Engineer: The target is a bacterial CopG family transcriptional regulator.

Target sequence: MNITLKPEIEQFIQAQIATGRYANAEEVISKALKLLEEQDKEYQEWVEETRQKVDVAIAELERGEGLDGETVVMQILDRFQKAREGQEEDE

Starting minibinder: SLSKFSPEAAAILYEVALKGDIEAIEEIKEILEEKLEDEDLSEEQKEFIKEMIKALEKIEEFLKKLLS

Folding the sequences together gives this model.
């Protein structure tokens, strides 16, 4: 299989070889693909765990306890806004 | 009648929001939309799913403004 790489990608690969950690471009690409595979696996595991939590939340709806959905959203957005405002004031 | 979000439901919204990733929010919205098609759900369960989708849409809109 032959691939044409954009100059910036080829330059990055050559820089990685120059570090001495990789013998050639094939090793750099193989490592990158392995890392991509691991990240994708972790994301898919998170998605599946979240799906199960959703299933539980739907099944347990009849409990009737907790917060109003709009209130939960407002609390989340308020936290983001306050964190942003605090960040700006510190700078 | 509309129910309140359980602690588990609220935790889901917080977790998804804190991930700060538009793609992750879209993925969970798709999951909820697929479950909404389940004919075995009660009307209360359907309304709960719709409320979660609305919550995620509001969070997504806010994140898009932060990332733009």
């Amino acid at each position: 299989m032959n691939i044409t790489l954009k100059p910036e990608i080829e330059q990055f690969i050559q820089a990685q070889i120059a570090t001495g950690r990789y013998a050639n471009a094939e090793e750099v690409i193989s490592k990158a693909l392995k890392l991509l595979e691991e990240q994708d696996k972790e994301y898919q595991e998170w998605v599946e765990e979240t799906r199960q939590k959703v299933d539980v939340a739907i099944a347990e709806l009849e409990r009737g306890e907790g917060l109003d959905g709009e209130t939960v959203v407002m609390q989340i957005l308020d936290r983001f806004q306050k964190a942003r405002e605090g960040q700006e004031e510190d700078e | 009648s509309l129910s309140k979000f359980s602690p588990e439901a609220a935790a889901i919204l917080y977790e998804v929001a804190l991930k700060g990733d538009i793609e992750a929010i879209e993925e969970i919205k798709e999951i909820l939309e697929e479950k909404l098609e389940d004919e075995d759900l009660s009307e209360e369960q359907k309304e709960f799913i719709k409320e979660m989708i609305k919550a995620l849409e509001k969070i997504e809109e806010f994140l898009k403004k932060l990332l733009s």

Analyst: Every structure and every effect on binding here is a computed prediction, not a measurement.

Engineer: The first trial makes Phe48Trp/Ile59Arg in the binder's third helix. What happens?

Analyst: The modelled interaction gets much weaker. Originally, Phe48 rests against target Ala57, Ile58 and Leu61, and Ile59 against target Ile76. The variant has no reliable placement, so its contacts are unknown, but a charged arginine may suit that hydrophobic spot poorly. The starting design remains the current lead.

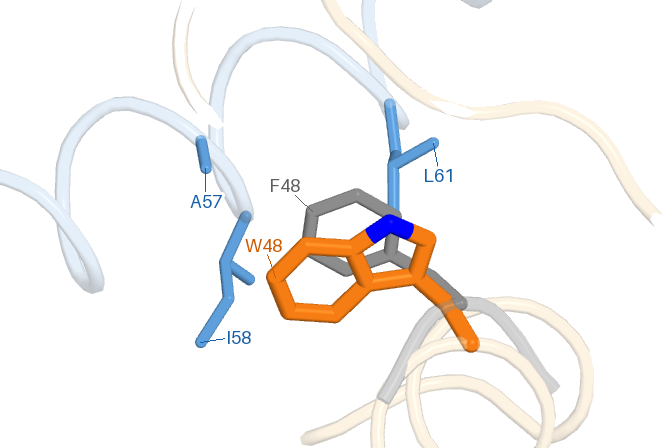
Phe48Trp, with the old side chain gray, the new one orange, and target Ala57, Ile58 and Leu61 blue. In every panel, a dashed line is a polar contact in that particular model; the text goes by what most predictions agree on, which may be fewer bonds.

Engineer: What about Ile12Lys/Phe62Tyr, in the first and third helices?

Analyst: That weakens the modelled interaction. Ile12 normally meets target Lys53 and Val54, and Phe62 meets target Leu77 and Phe80. Again, the variant's position is uncertain. Placing one lysine beside another could be unfavorable, though this trial cannot separate the substitutions.

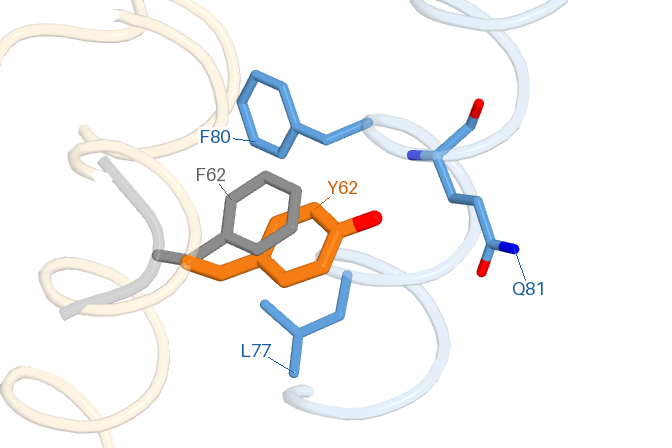
Phe62Tyr beside target Leu77, Phe80 and Gln81.

Engineer: And Glu15Gln/Phe48Trp?

Analyst: The modelled interaction is about unchanged. In the first helix, Glu15 has a salt bridge to target Lys53 and a hydrogen bond to target Trp46; glutamine just hydrogen-bonds to that lysine. Trp48 covers the same residues as phenylalanine, which points to Ile59Arg as the likelier problem in the first trial.

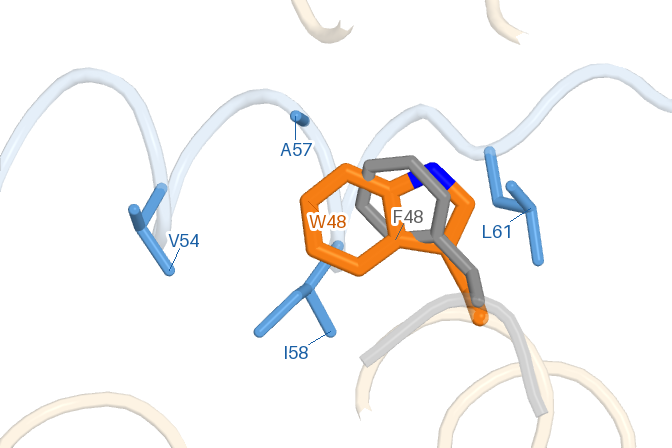
Phe48Trp with target Val54, Ala57, Ile58 and Leu61.

Engineer: How does Glu15Trp/Phe62Tyr fare?

Analyst: Predicted strength holds level. Trp15 gives up the salt bridge but lies against target Trp46 and Glu49 and hydrogen-bonds to Thr50, perhaps an even trade. Tyr62 keeps the phenylalanine's partners and adds target Gln81, so Ile12Lys probably explains the second trial.

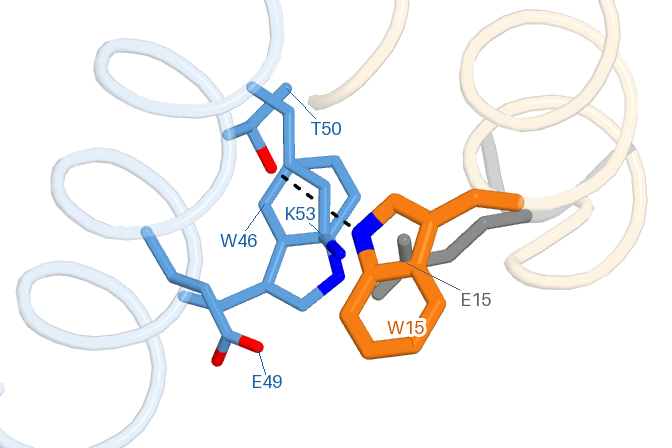
Glu15Trp among target Trp46, Glu49, Thr50 and Lys53.

Engineer: What does Lys4Tyr/Ile28Gln do, in the opening loop and second helix?

Analyst: It makes the modelled interaction weaker. Lys4 lies along target Gly66 and Leu67, whereas tyrosine hydrogen-bonds to the target backbone at Glu65 and Gly66. Ile28 sits against target Trp46 and Thr50, which glutamine only grazes. Losing that nonpolar packing may outweigh the new bonds.

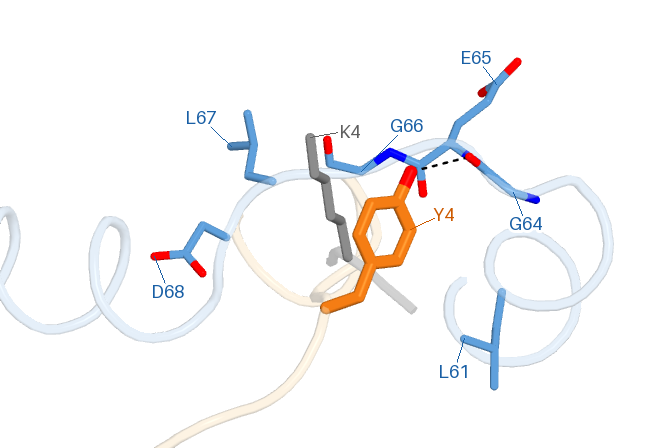
Lys4Tyr near target Gly64, Glu65, Gly66 and Leu67.

Engineer: Next is Ile12Val/Phe48Trp.

Analyst: There is little change in the modelled interaction. Valine, smaller but still hydrophobic, retains target Lys53 and Val54. Trp48 this time leaves target Ala57 and Ile58, touching Leu61 and Glu62 on that helix without evident cost.

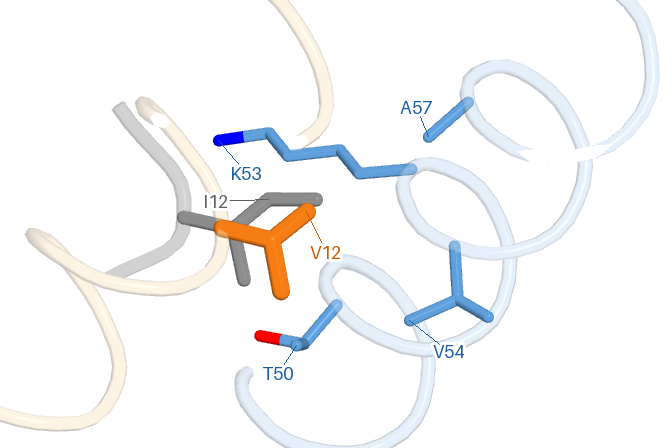
Ile12Val with target Thr50, Lys53, Val54 and Ala57.

Engineer: And Lys19Ile/Gln45Tyr, in the first and third helices?

Analyst: The modelled interaction weakens. Beforehand, Lys19 leans on target Trp46 and Gln45 on target Ile58. Afterwards the binder cannot be placed with confidence, so contacts offer no explanation.

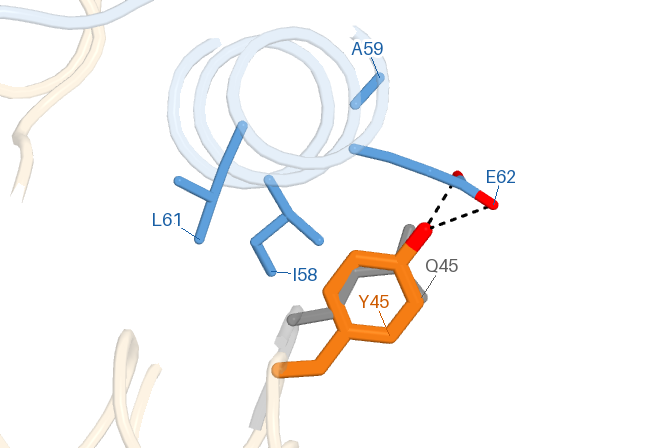
Gln45Tyr beside target Ile58, Ala59, Leu61 and Glu62.

Engineer: What comes of Ala10Gly/Glu34Lys, in the first and second helices?

Analyst: Predicted binding stays much the same. Without alanine's methyl group, position 10 only brushes target Val72. Glu34 has a marginal contact with target Arg51, and lysine finds no lasting partner. Neither original contact seems essential here.

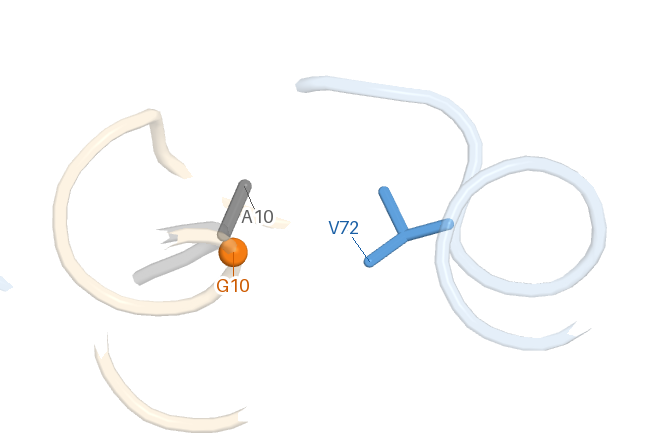
Ala10Gly next to target Val72.

Engineer: How about Glu8Tyr/Tyr14Glu/Lys35Ser/Phe48Tyr, spanning all three helices?

Analyst: The modelled interaction is again comparable. Tyr8 removes a negative charge near target Glu60 and meets target Lys53 and Val56. Glu14 exchanges a hydrogen bond to target Gln75 for a salt bridge to Arg79. However, Ser35 loses the bridge to target Asp55, and Tyr48 retains only target Leu61. Gains and losses may cancel, and the starting design is still the current lead.

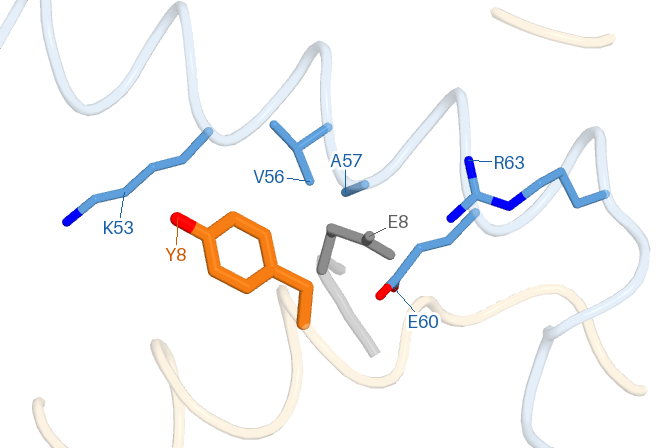
Glu8Tyr among target Lys53, Val56, Ala57 and Glu60.

Engineer: What happens with Ala24Lys/Phe48Met, in the second and third helices?

Analyst: The modelled interaction gets stronger, making this the current lead. Lys24 touches target Trp46 as alanine does, and Met48 keeps target Ala57, Ile58 and Leu61. The binder's second helix gains contacts with target Tyr43, Trp46 and Val54, while its first loses contacts with that tryptophan. A longer lysine may cover the ring better, or flexible methionine may ease the fit, but neither is isolated.

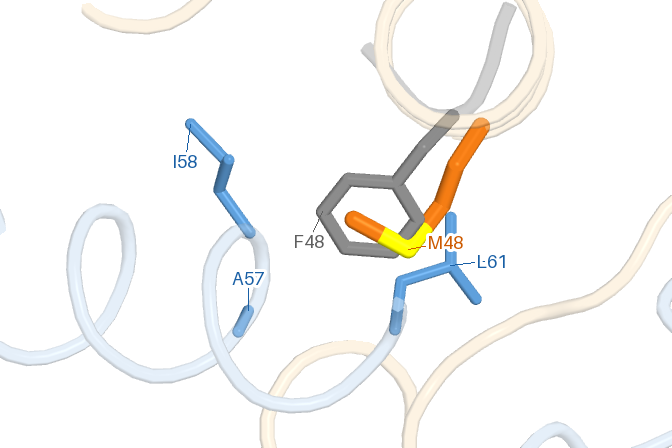
Phe48Met with target Ala57, Ile58 and Leu61.

Engineer: Building on that, what does Leu2Phe/Gln45Val give?

Analyst: A stronger modelled interaction, so both carry forward. Neither residue at loop position 2 holds a consistent target contact. Val45 keeps the packing against target Ile58 and Leu61 but loses glutamine's hydrogen bonds to target Glu62 and the Ile58 backbone. A compact nonpolar group may suit this patch, though the contacts do not clearly explain the gain.

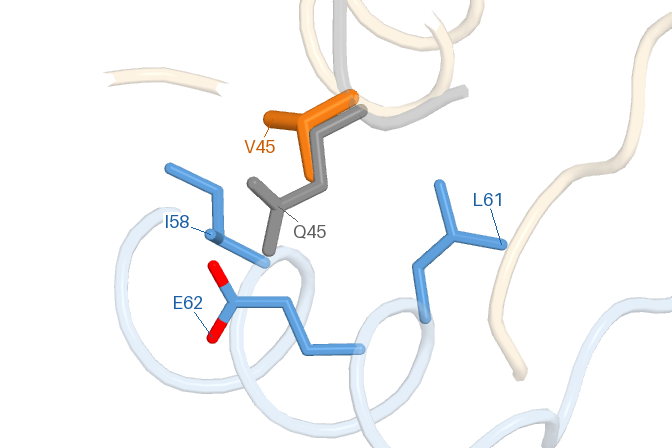
Gln45Val beside target Ile58, Leu61 and Glu62.

Engineer: And Glu34Met/Leu66Lys, the latter near the binder's C-terminus?

Analyst: The modelled interaction comes out weaker, and both are dropped. In the current lead, Glu34 forms a salt bridge with target Arg51, which methionine cannot replace. Leu66 rests on target Arg84, whereas lysine only skims it, possibly because like charges repel. Either loss could matter.

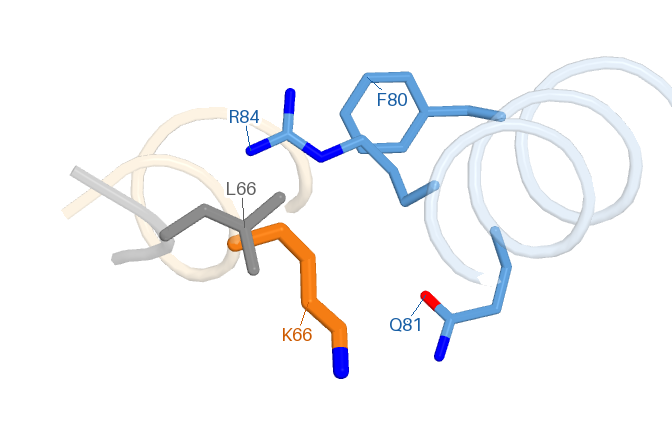
Leu66Lys near target Phe80, Gln81 and Arg84.

Engineer: What about Leu18Asp/Phe62Glu, in the first and third helices?

Analyst: This strengthens the modelled interaction and becomes the current lead. Leu18 scarcely reaches target Arg79, and aspartate has no stable partner. The binder's new Glu62 preserves contact with target Phe80 and adds a salt bridge to target Arg84. That pairing is a plausible contributor, though packing also shifts elsewhere, with binder Phe2 reaching target Val73 and binder Ile59 reaching target Ile76.

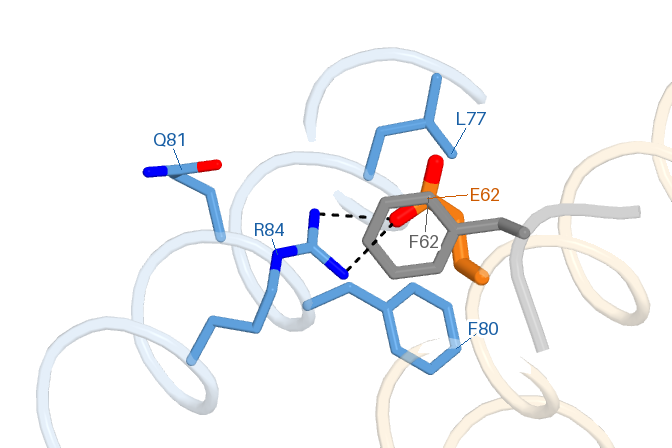
Phe62Glu with target Leu77, Phe80, Gln81 and Arg84.

Engineer: How does Ser1Thr/Pro7Asn/Leu13Trp/Glu62Asp turn out?

Analyst: The modelled interaction is far weaker, so none is kept. Thr1 loses a faint contact with target Glu70. In the first helix, Asn7 replaces proline's packing against target Glu60 and Glu65 with a backbone hydrogen bond to Glu60, and bulky Trp13 presses on target Ile76, which leucine only grazes. Asp62 meets target Leu77 instead of Phe80 and Arg84. It may be too short to bridge to the arginine, but any of these substitutions could contribute.

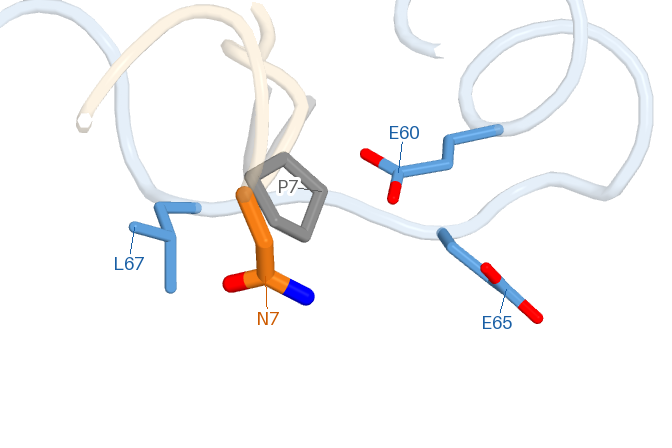
Pro7Asn beside target Glu60, Glu65 and Leu67.

Engineer: What is the effect of Lys4Ile/Tyr14Leu?

Analyst: Modelled strength hardly moves, and the current lead stands. Ile4 settles against target Gly66, where lysine now makes only glancing contact. Leu14 loses target Val72 and the hydrogen bond to Gln75, but lies against target Gln75, Ile76 and Arg79, which may compensate.

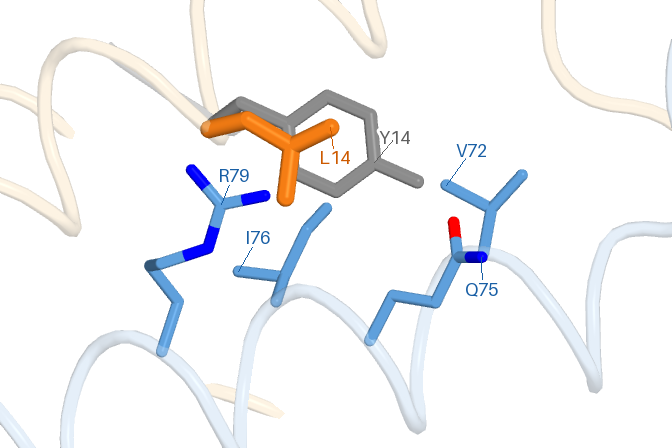
Tyr14Leu among target Val72, Gln75, Ile76 and Arg79.

Engineer: And Lys4Ile/Glu8Met/Lys19Gln/Leu63Thr?

Analyst: The modelled interaction grows stronger, and all are kept. Met8 retains glutamate's contacts with target Lys53, Val56 and Ala57 and its backbone hydrogen bond to target Glu60, without putting a negative charge beside that acid. Ile4 again meets target Gly66, position 19 has no regular partner before or after, and Thr63 largely withdraws from target Phe80. Relief of repulsion is a reasonable inference, though no variant isolates it.

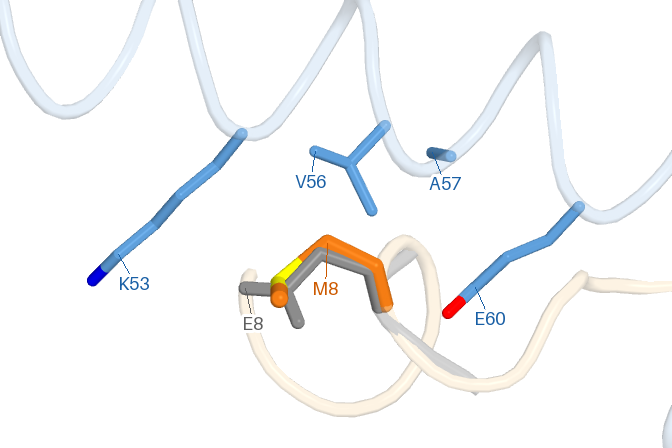
Glu8Met with target Lys53, Val56, Ala57 and Glu60.

Engineer: Which design is best overall?

Analyst: That one, carrying Leu2Phe/Lys4Ile/Glu8Met/Leu18Asp/Lys19Gln/Ala24Lys/Gln45Val/Phe48Met/Phe62Glu/Leu63Thr. Its modelled interaction is far stronger than the starting design's, and its interface is confidently predicted.

Final sequence: SFSIFSPMAAAILYEVADQGDIEKIEEIKEILEEKLEDEDLSEEVKEMIKEMIKALEKIEEETKKLLS

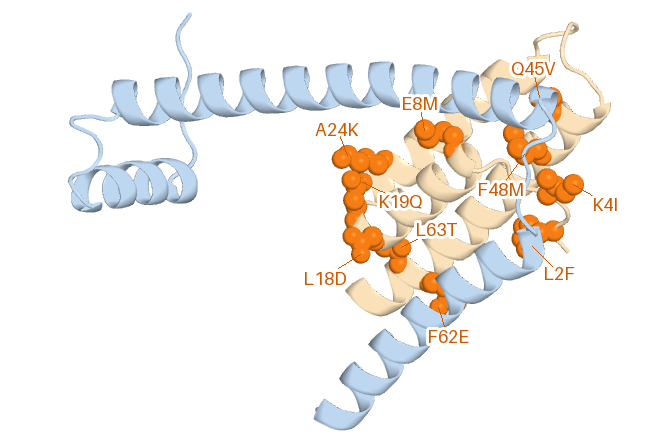
The final complex, with the target pale blue, the binder pale orange, and side chains that differ from the start as orange spheres.

Engineer: What does this target want from a binder?

Analyst: The predictions favor nonpolar coverage of two target helices. On one, binder Lys24 and Ile28 cover target Trp46, binder Ile12 and Leu32 meet target Val54, and binder Val45 and Met48 cover target Ala57, Ile58 and Leu61. On the other, binder Tyr14, Ile59 and Leu66 span target Val72, Ile76, Phe80 and Arg84. Between them, binder Ser3 and Phe5 pair backbone to backbone with the target's loop.

Around that core, they favor an uncharged side chain at binder position 8, near target Glu60, and glutamate at 62, although its bridge to target Arg84 does not persist in the final model. Binder Glu15, Glu34 and Lys35 pair with target Lys53, Arg51 and Asp55 respectively, but each is replaceable in at least one combination.

The likely things to avoid, all inferred from combined substitutions, are charged or polar residues at binder positions 12, 28, 59 and 66. The predictions also disfavor Lys19Ile/Gln45Tyr, and the combination that removes Pro7, enlarges Leu13 and shortens Glu62 on the binder.